# Substitutions in a minibinder against a DUF3168 domain-containing protein

The target is a DUF3168 domain-containing protein: MPSIETQIWLALKGRVQALVLSPTLPIAWPNETYIPSPTQNYLRVTHVPNVNRRLFIGSTEPHQRIGLLQVDVFAKKNQDASVAAEIAGQVAAWFPTDLRLTYGTVAVRITKAPDVAQAIADDTHWLVPTSVEYECFA

The starting minibinder is: QHLPYSPKELYRKVVIIMEFLLKNNGYEEEFYDDPEEDEAQYRRLQRRYPRLFREVLRILRENQ

The two are predicted to dock like this:
């Protein structure tokens, strides 16, 4: 049986895998090689578990696990500005407040509406970070 | 550097993640929602929370 931390990730991953976009976008998963093309929109997923419990004495309950799932929107350049915003909006809408995600023995709850950050450009893409805060009692 | 982010993107990503972690663990660290402050906040966080900062960078590198 996988650990609680693995079950939390698998619950979150399953929700991201179920994301329905039109058109479907490639996803760069944590700890997996992904080579983006400058002509492709894509998503990049970062999971920030509560990895710093030993640094935050007294503020972390043993039974409450709080974390962050980021879904970065990488929108190719030379397309309308609304494309990146629409993708980010659809990602945010996929994780509504109080959504419950179950895997094995855990239930992960989305604790607030996702934050959509200001777009930042690089040479080939606009980056729009979308941040999903969650909690799990385990 | 094995990160899929430009410097400006990295500053923003780290600041967002560090703000989340510090706020939810009761730290009274001040954050400015201003892109011009991203690099200064990044460097302040590196100085003040070096262990947490290195862990955040490790997490971001795992997306390579």
């Amino acid at each position: 049986m996988p650990s609680i931390e693995t079950q939390i990730w698998l619950a979150l991953k399953g929700r991201v895998q179920a994301l329905v976009l039109s058109p479907t976008l490639p996803i760069a998963w944590p700890n997996e090689t992904y080579i983006p093309s400058p002509t492709q929109n894509y998503l990049r997923v970062t999971h920030v578990p509560n990895v710093n419990r030993r640094l935050f004495i007294g503020s972390t309950e043993p039974h409450q696990r709080i974390g962050l799932l980021q879904v970065d929107v990488f929108a190719k350049k030379n397309q309308d500005a609304s494309v990146a915003a629409e993708i980010a909006g659809q990602v945010a809408a996929w994780f509504p407040t109080d959504l419950r995600l179950t895997y094995g023995t855990v239930a992960v709850r989305i604790t607030k509406a996702p934050d959509v950050a200001q777009a930042i450009a690089d040479d080939t893409h606009w980056l729009v970070p979308t941040s999903v805060e969650y909690e799990c009692f385990a | 550097q094995h990160l899929p982010y430009s410097p400006k993107e990295l500053y923003r990503k780290v600041v967002i993640i560090m703000e989340f972690l510090l706020k939810n663990n009761g730290y009274e660290e001040e954050f400015y929602d201003d892109p011009e402050e991203d690099e200064a906040q990044y460097r302040r966080l590196q100085r003040r929370y070096p262990r947490l900062f290195r862990e955040v960078l490790r997490i971001l590198r795992e997306n390579q």

All structures and effects on binding here come from computation, not experiment.

## 1. Positions 13, 20 and 60

The binder takes K to L at position 13, F to Q at 20 and L to V at 60. Its K13 salt-bridges target D72 and hydrogen-bonds target Q70, F20 covers target I66, G67, L68 and E133, and L60 grazes target T46.

Together, these substitutions appear to disfavor predicted binding, so the starting design remains the baseline. Binder L13 rests on target L127 and P129, and Q20 keeps only target L68. Losing a charge pair and nonpolar coverage probably hurts.

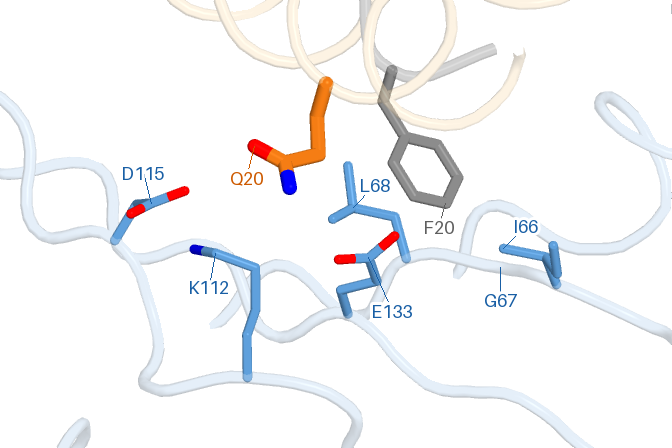
F to Q at position 20 near target I66, L68 and E133, with the old side chain gray, the new one orange and target residues blue. Throughout, dashed lines are the polar contacts of just the one model drawn; only those that persist from model to model count as bonds in the text.

## 2. Positions 21, 26 and 35

This mutant has L to M at position 21, G to M at 26 and P to A at 35. Binder L21 touches target V48, P35 touches target Q118, and G26 has no consistent partner.

Predicted affinity drops sharply. No reliable bound arrangement emerges, so contacts cannot explain why.

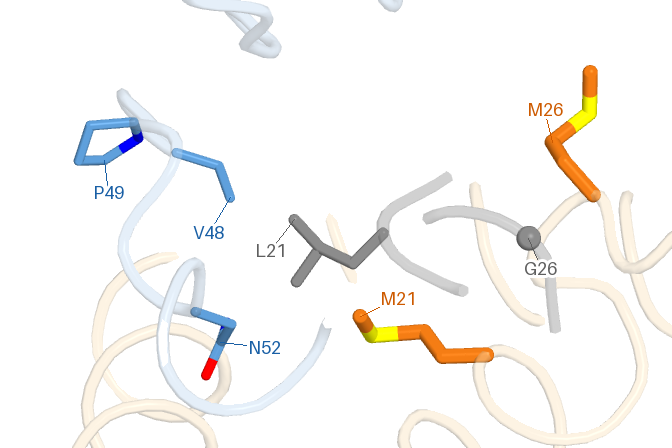
L to M at position 21 and G to M at 26, overlaid on the baseline pose near target V48.

## 3. Positions 20, 21 and 64

Here we have F to Y at position 20, L to F at 21 and Q to I at 64. Binder F20 and L21 sit against target L68 and V48 respectively, while Q64 skims target E32, T33 and R44.

The set falls far short of the baseline in the prediction, and its placement is uncertain. Two enlarged neighbors may crowd the target's strands.

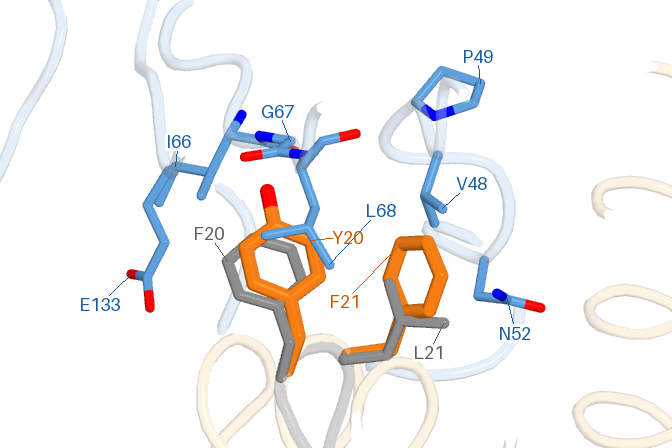
F to Y at position 20 and L to F at 21, overlaid on the baseline pose near target V48 and L68.

## 4. Positions 4, 21 and 63

The substitutions are P to G at position 4, L to N at 21 and N to Q at 63. Binder P4 touches target R44, L21 touches target V48, and N63 hydrogen-bonds target R44 and T46.

Modelled binding moves steeply downward, with no dependable pose. Polar asparagine may suit target V48 poorly, though its effect is not isolated.

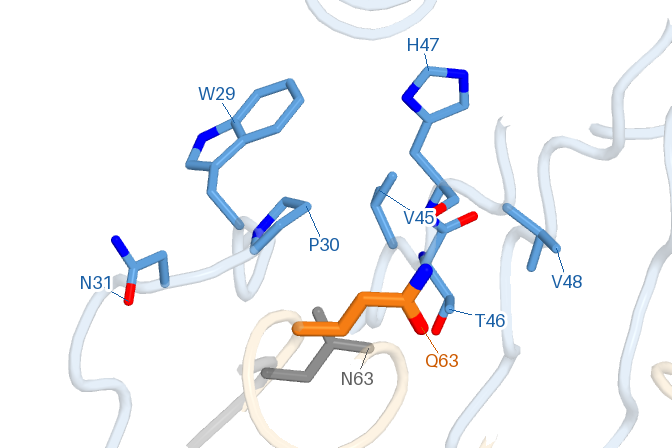
N to Q at position 63, overlaid on the baseline pose near target P30 and T46.

## 5. Positions 52, 59 and 60

The binder's third helix takes L to K at position 52, I to S at 59 and L to H at 60. The old residues meet target L55, V48 and, faintly, T46, respectively.

As a group, these appear to strongly disfavor predicted binding. The contacts are unresolved, but removing three hydrophobic side chains could weaken both interface and fold.

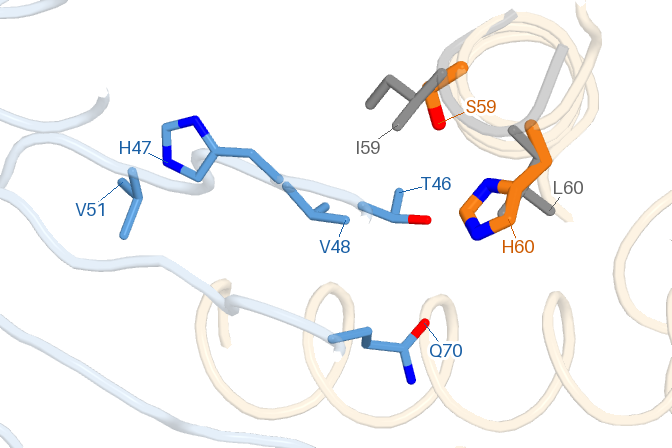
I to S at position 59 and L to H at 60, near target T46 and V48.

## 6. Positions 17, 27 and 52

This mutant carries I to L at position 17, Y to F at 27 and L to H at 52. Binder I17 contacts target V48 and Q70, Y27 contacts target F56, and L52 contacts target L55.

The changes greatly decrease computed affinity. Two are conservative, but without a trustworthy pose none can be cleared or blamed.

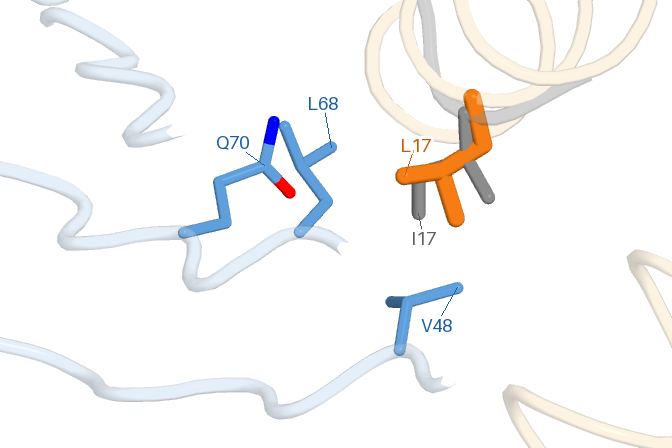
I to L at position 17, near target V48, L68 and Q70.

## 7. Positions 13, 25 and 64

Next come K to Q at position 13, N to H at 25 and Q to H at 64. Binder K13 pairs with target D72, N25 leans on target F56, and Q64 makes only glancing contact.

The set is predicted to underperform the baseline badly. The binder shifts, with H25 on target V51 and H64 on target R44 and T46. Its Q13 hydrogen-bonds target Q70 and D72, but a neutral amide probably cannot replace the salt bridge.

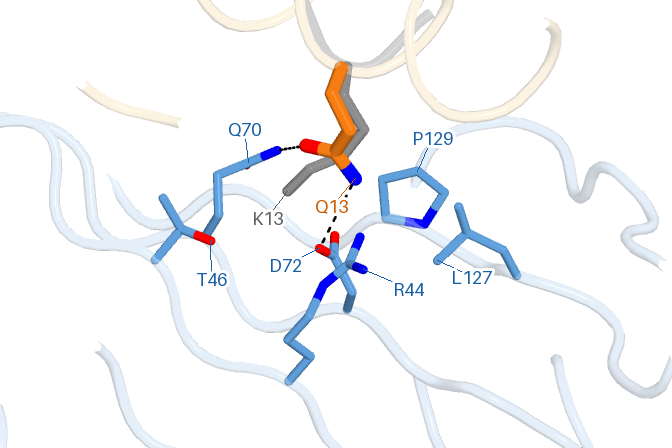
K to Q at position 13, near target Q70 and D72.

## 8. Positions 13, 25 and 27

The binder takes K to G at position 13, N to A at 25 and Y to E at 27. Its K13 bonds to target Q70 and D72, while N25 and Y27 both touch target F56.

Per the model, binding moves downward. Binder G13 and E27 hold no lasting contacts, and A25 only brushes target R53. Abandoning target D72 and F56 is the likely cost.

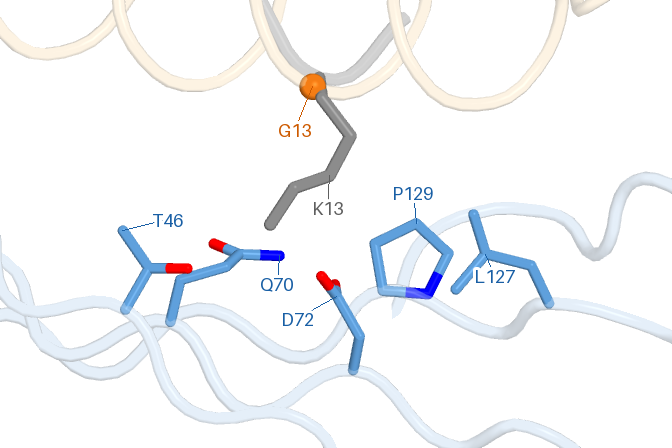
K to G at position 13, near target Q70, D72 and P129.

## 9. Positions 17, 20 and 27

This mutant combines I to V at position 17, F to K at 20 and Y to D at 27. The old residues' partners include target V48, L68 and F56, respectively.

Taken together, they appear to disfavor modelled binding heavily, leaving no credible pose. Placing charges beside nonpolar target L68 and F56 may contribute.

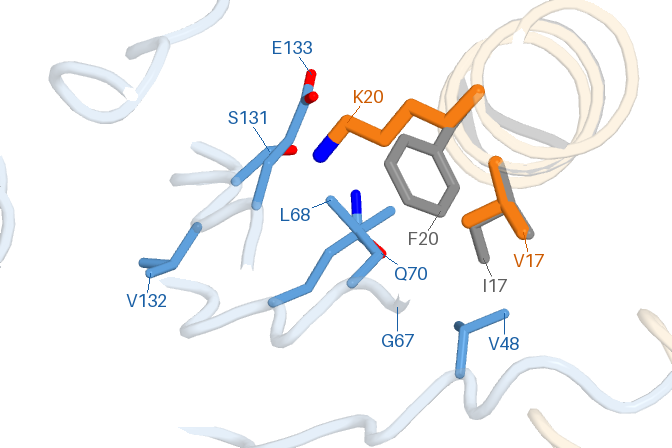
F to K at position 20 and I to V at 17, overlaid on the baseline pose near target V48 and L68.

## 10. Positions 9, 23 and 63

The substitutions are E to M at position 9, K to R at 23 and N to Q at 63. Binder E9 touches target I120, L127 and the similarly charged D122. Binder K23 has no regular partner, and N63 hydrogen-bonds target R44 and T46.

Predicted affinity decreases sharply. Removing an acid beside an acid looks sensible, and the uncertain structure offers no explanation.

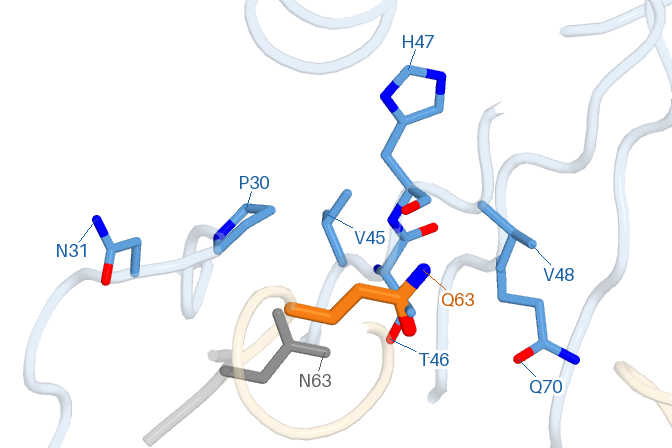
N to Q at position 63, overlaid on the baseline pose near target N31 and T46.

## 11. Positions 22, 24 and 64

Here we have L to M at position 22, N to R at 24 and Q to L at 64. Binder L22 makes no persistent contact, N24 grazes target I66 and E133, and Q64 grazes target E32, T33 and R44.

The set trails the baseline by a wide computed margin and cannot be placed reliably. Such marginal original contacts do not explain the loss.

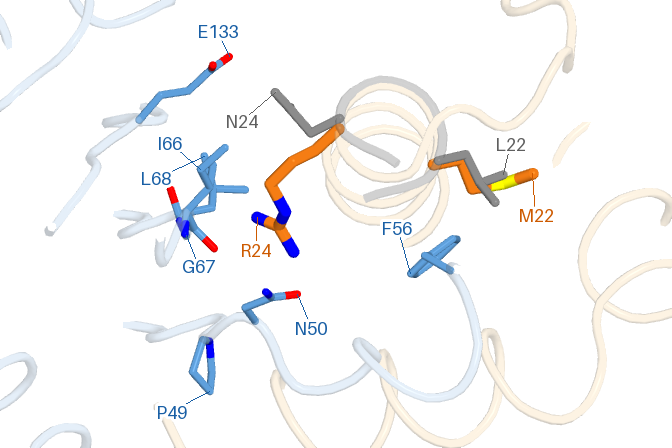
N to R at position 24 and L to M at 22, overlaid on the baseline pose near target I66 and E133.

## 12. Positions 4, 20 and 60

This mutant has P to W at position 4, F to S at 20 and L to S at 60. Binder P4 meets target R44, F20 covers the patch around target L68, and L60 skims target T46.

Modelled binding moves far downward. The pose is unresolved, but serine plausibly leaves the nonpolar patch uncovered.

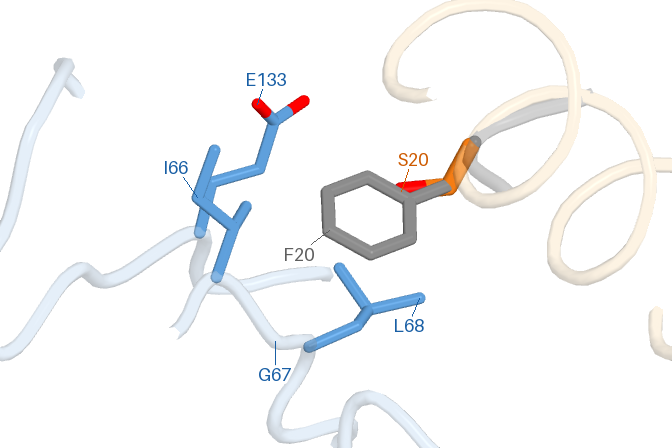
F to S at position 20, overlaid on the baseline pose near target I66 and L68.

## 13. Positions 8, 20 and 25

The binder takes K to M at position 8, F to L at 20 and N to W at 25. Its K8 brushes target I120, F20 lies across target I66 to L68, and N25 touches target F56.

Collectively, these appear to strongly disfavor predicted binding, and no convincing complex forms. Hydrophobic replacements alone seem insufficient, though the culprit is unknown.

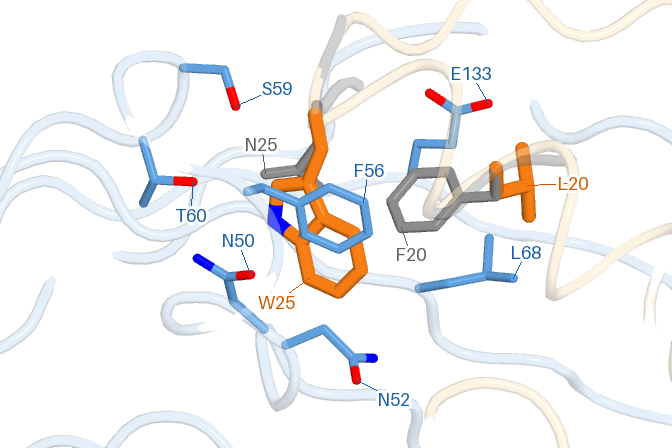
F to L at position 20 and N to W at 25, overlaid on the baseline pose near target F56 and L68.

## 14. Positions 23, 55 and 63

Next come K to R at position 23, E to Q at 55 and N to Q at 63. Binder K23 lacks a stable partner, E55 touches target V51, and N63 contacts target P30, R44 and T46.

The changes increase predicted affinity, and all three enter the baseline. Binder R23 salt-bridges target E133, while Q55 leaves target V51. Binder Q63 hydrogen-bonds the backbone of target H47 and takes over binder E62's backbone bond to target N31.

These links plausibly secure two separate parts of the interface. However, mutant 10 also has R23 and Q63, so the difference lies at binder position 9, 55 or both.

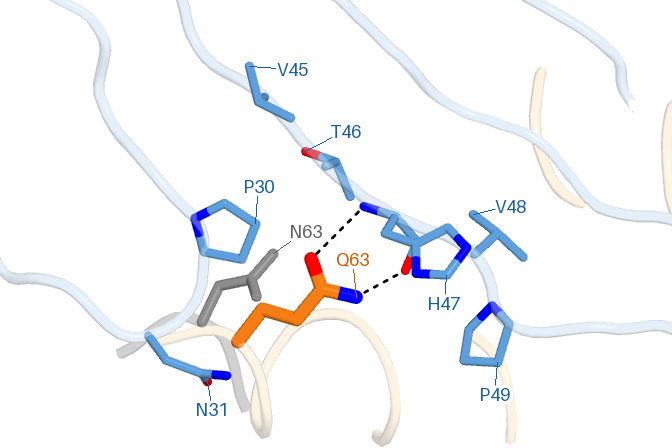
N to Q at position 63 near target P30, N31 and H47, with the earlier binder overlaid on the mutant's pose.

## 15. Positions 12, 24 and 35

This mutant carries R to N at position 12, N to D at 24 and P to Y at 35. Binder R12 hydrogen-bonds the backbone of target Q118 and touches target I120 and P129. Binder N24 skims target R53, I66 and E133, and P35 rests on target Q118 and I120.

The set underperforms the baseline in the prediction. Binder D24 gains a salt bridge to target R53 and Y35 a backbone hydrogen bond to target Q118, but N12 keeps only target I120. Losing arginine's reach may outweigh those gains.

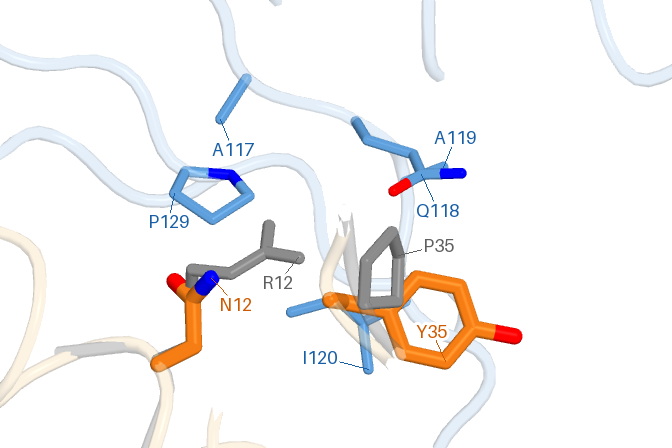
P to Y at position 35 and R to N at 12, near target Q118 and I120.

## 16. Positions 6, 13 and 33

The substitutions are S to Y at position 6, K to S at 13 and D to Y at 33. Binder S6 grazes target D122, K13 bonds to target T46, Q70 and D72, and D33 contacts target A117 and Q118.

Computed binding moves sharply downward, without a reliable pose. Short, neutral serine probably cannot replace lysine's polar network, consistent with earlier mutants at 13.

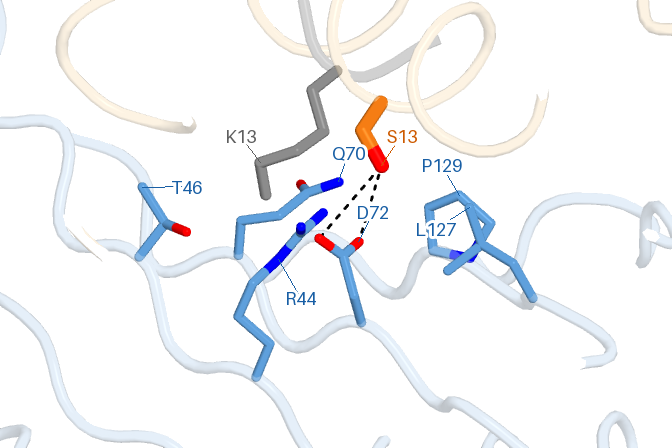
K to S at position 13, near target T46, Q70 and D72.

## 17. Positions 9, 13 and 20

The binder takes E to M at position 9, K to R at 13 and F to V at 20. Its E9 touches target F74 and L127 near acidic D122, K13 pairs with target D72, and F20 covers target I66 to L68 and E133.

Together, these appear to favor predicted binding, and all three join the baseline. Binder M9 nestles among target F74, A121, D122, H125, W126 and L127. Binder R13 keeps the bonds to target D72 and T46 despite the target's positive R44 nearby, and V20 retains target L68 and E133.

Methionine probably trades charge repulsion for better packing. It also appears in mutant 10, however, so any benefit seems to depend on the surrounding sequence.

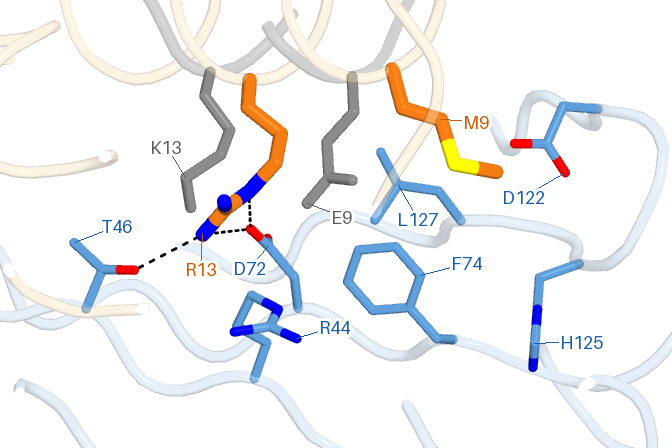
E to M at position 9 and K to R at 13, near target D72, F74, D122 and L127.

## 18. Positions 20, 23 and 60

Here we have V to L at position 20, R to S at 23 and L to Y at 60. Binder V20 touches target L68 and E133, R23 salt-bridges that same E133, and L60 brushes target T46.

Expected affinity decreases greatly. Binder Y60 gains a hydrogen bond to target Q70, but neither L20 nor S23 holds target E133, which may explain the drop.

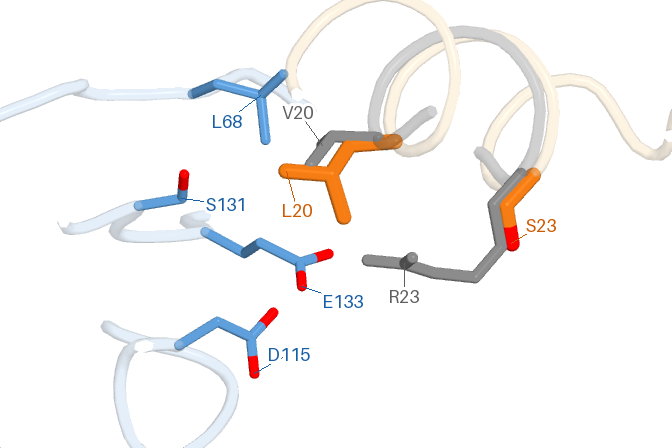
V to L at position 20 and R to S at 23, near target L68 and E133.

## 19. Positions 12, 23 and 25

This mutant combines R to I at position 12, R to Y at 23 and N to T at 25. Binder R12 contacts target Q118, I120 and L127, R23 pairs with target E133, and N25 skims target N50 and V51.

The set is predicted to fall far below the baseline. Binder I12 keeps only target I120, Y23 finds no lasting partner, and T25 touches target V51. A new hydrogen bond from binder N24 to target E133 apparently cannot offset losing both arginines.

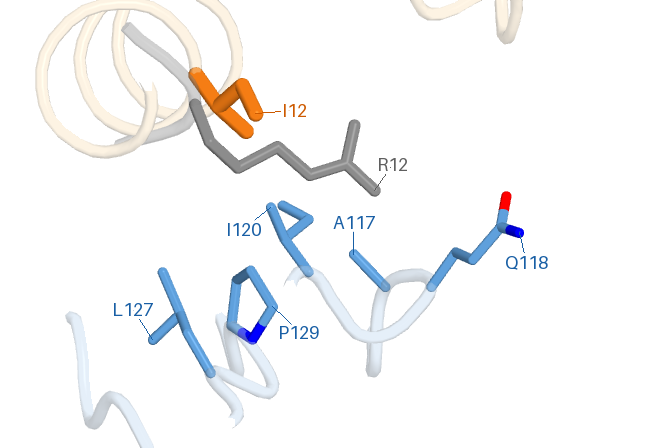
R to I at position 12, near target Q118, I120 and L127.

## What this target wants from a binder

The best design is mutant 17, predicted to bind far better than the start: QHLPYSPKMLYRRVVIIMEVLLRNNGYEEEFYDDPEEDEAQYRRLQRRYPRLFRQVLRILREQQ

It carries E to M at position 9, K to R at 13, F to V at 20, K to R at 23, E to Q at 55 and N to Q at 63.

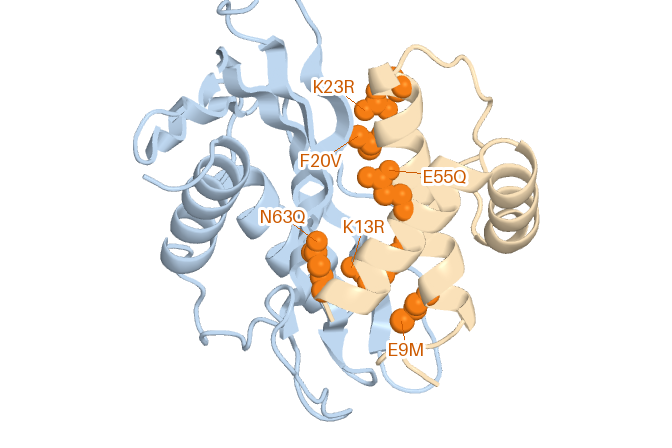
The final complex, with the target pale blue, the binder pale orange and side chains that differ from the start as orange spheres.

No substitution is tested alone, so individual preferences are inferences. Along the binder's first helix, the predictions favor a positive residue at 13 for target D72, arginine at 23 for target E133, and arginine at 12 for the backbone of target Q118. They also favor nonpolar packing: methionine at 9 against target F74 and L127, I16 against target P129, and aliphatic residues at 17, 20 and 21 over target V48 and L68. Valine suffices at 20, although both mutants with leucine there fare poorly. On the third helix, binder I59 covers target V48, while Q63 bonds to the target backbone at N31 and H47.

The predictions disfavor sets that neutralize binder position 13, remove arginine at 12 or 23, or put polar residues at 20, 21 or 59. They also caution against discarding a substitution after one poor combination, since all three from mutant 10 end up in the best design.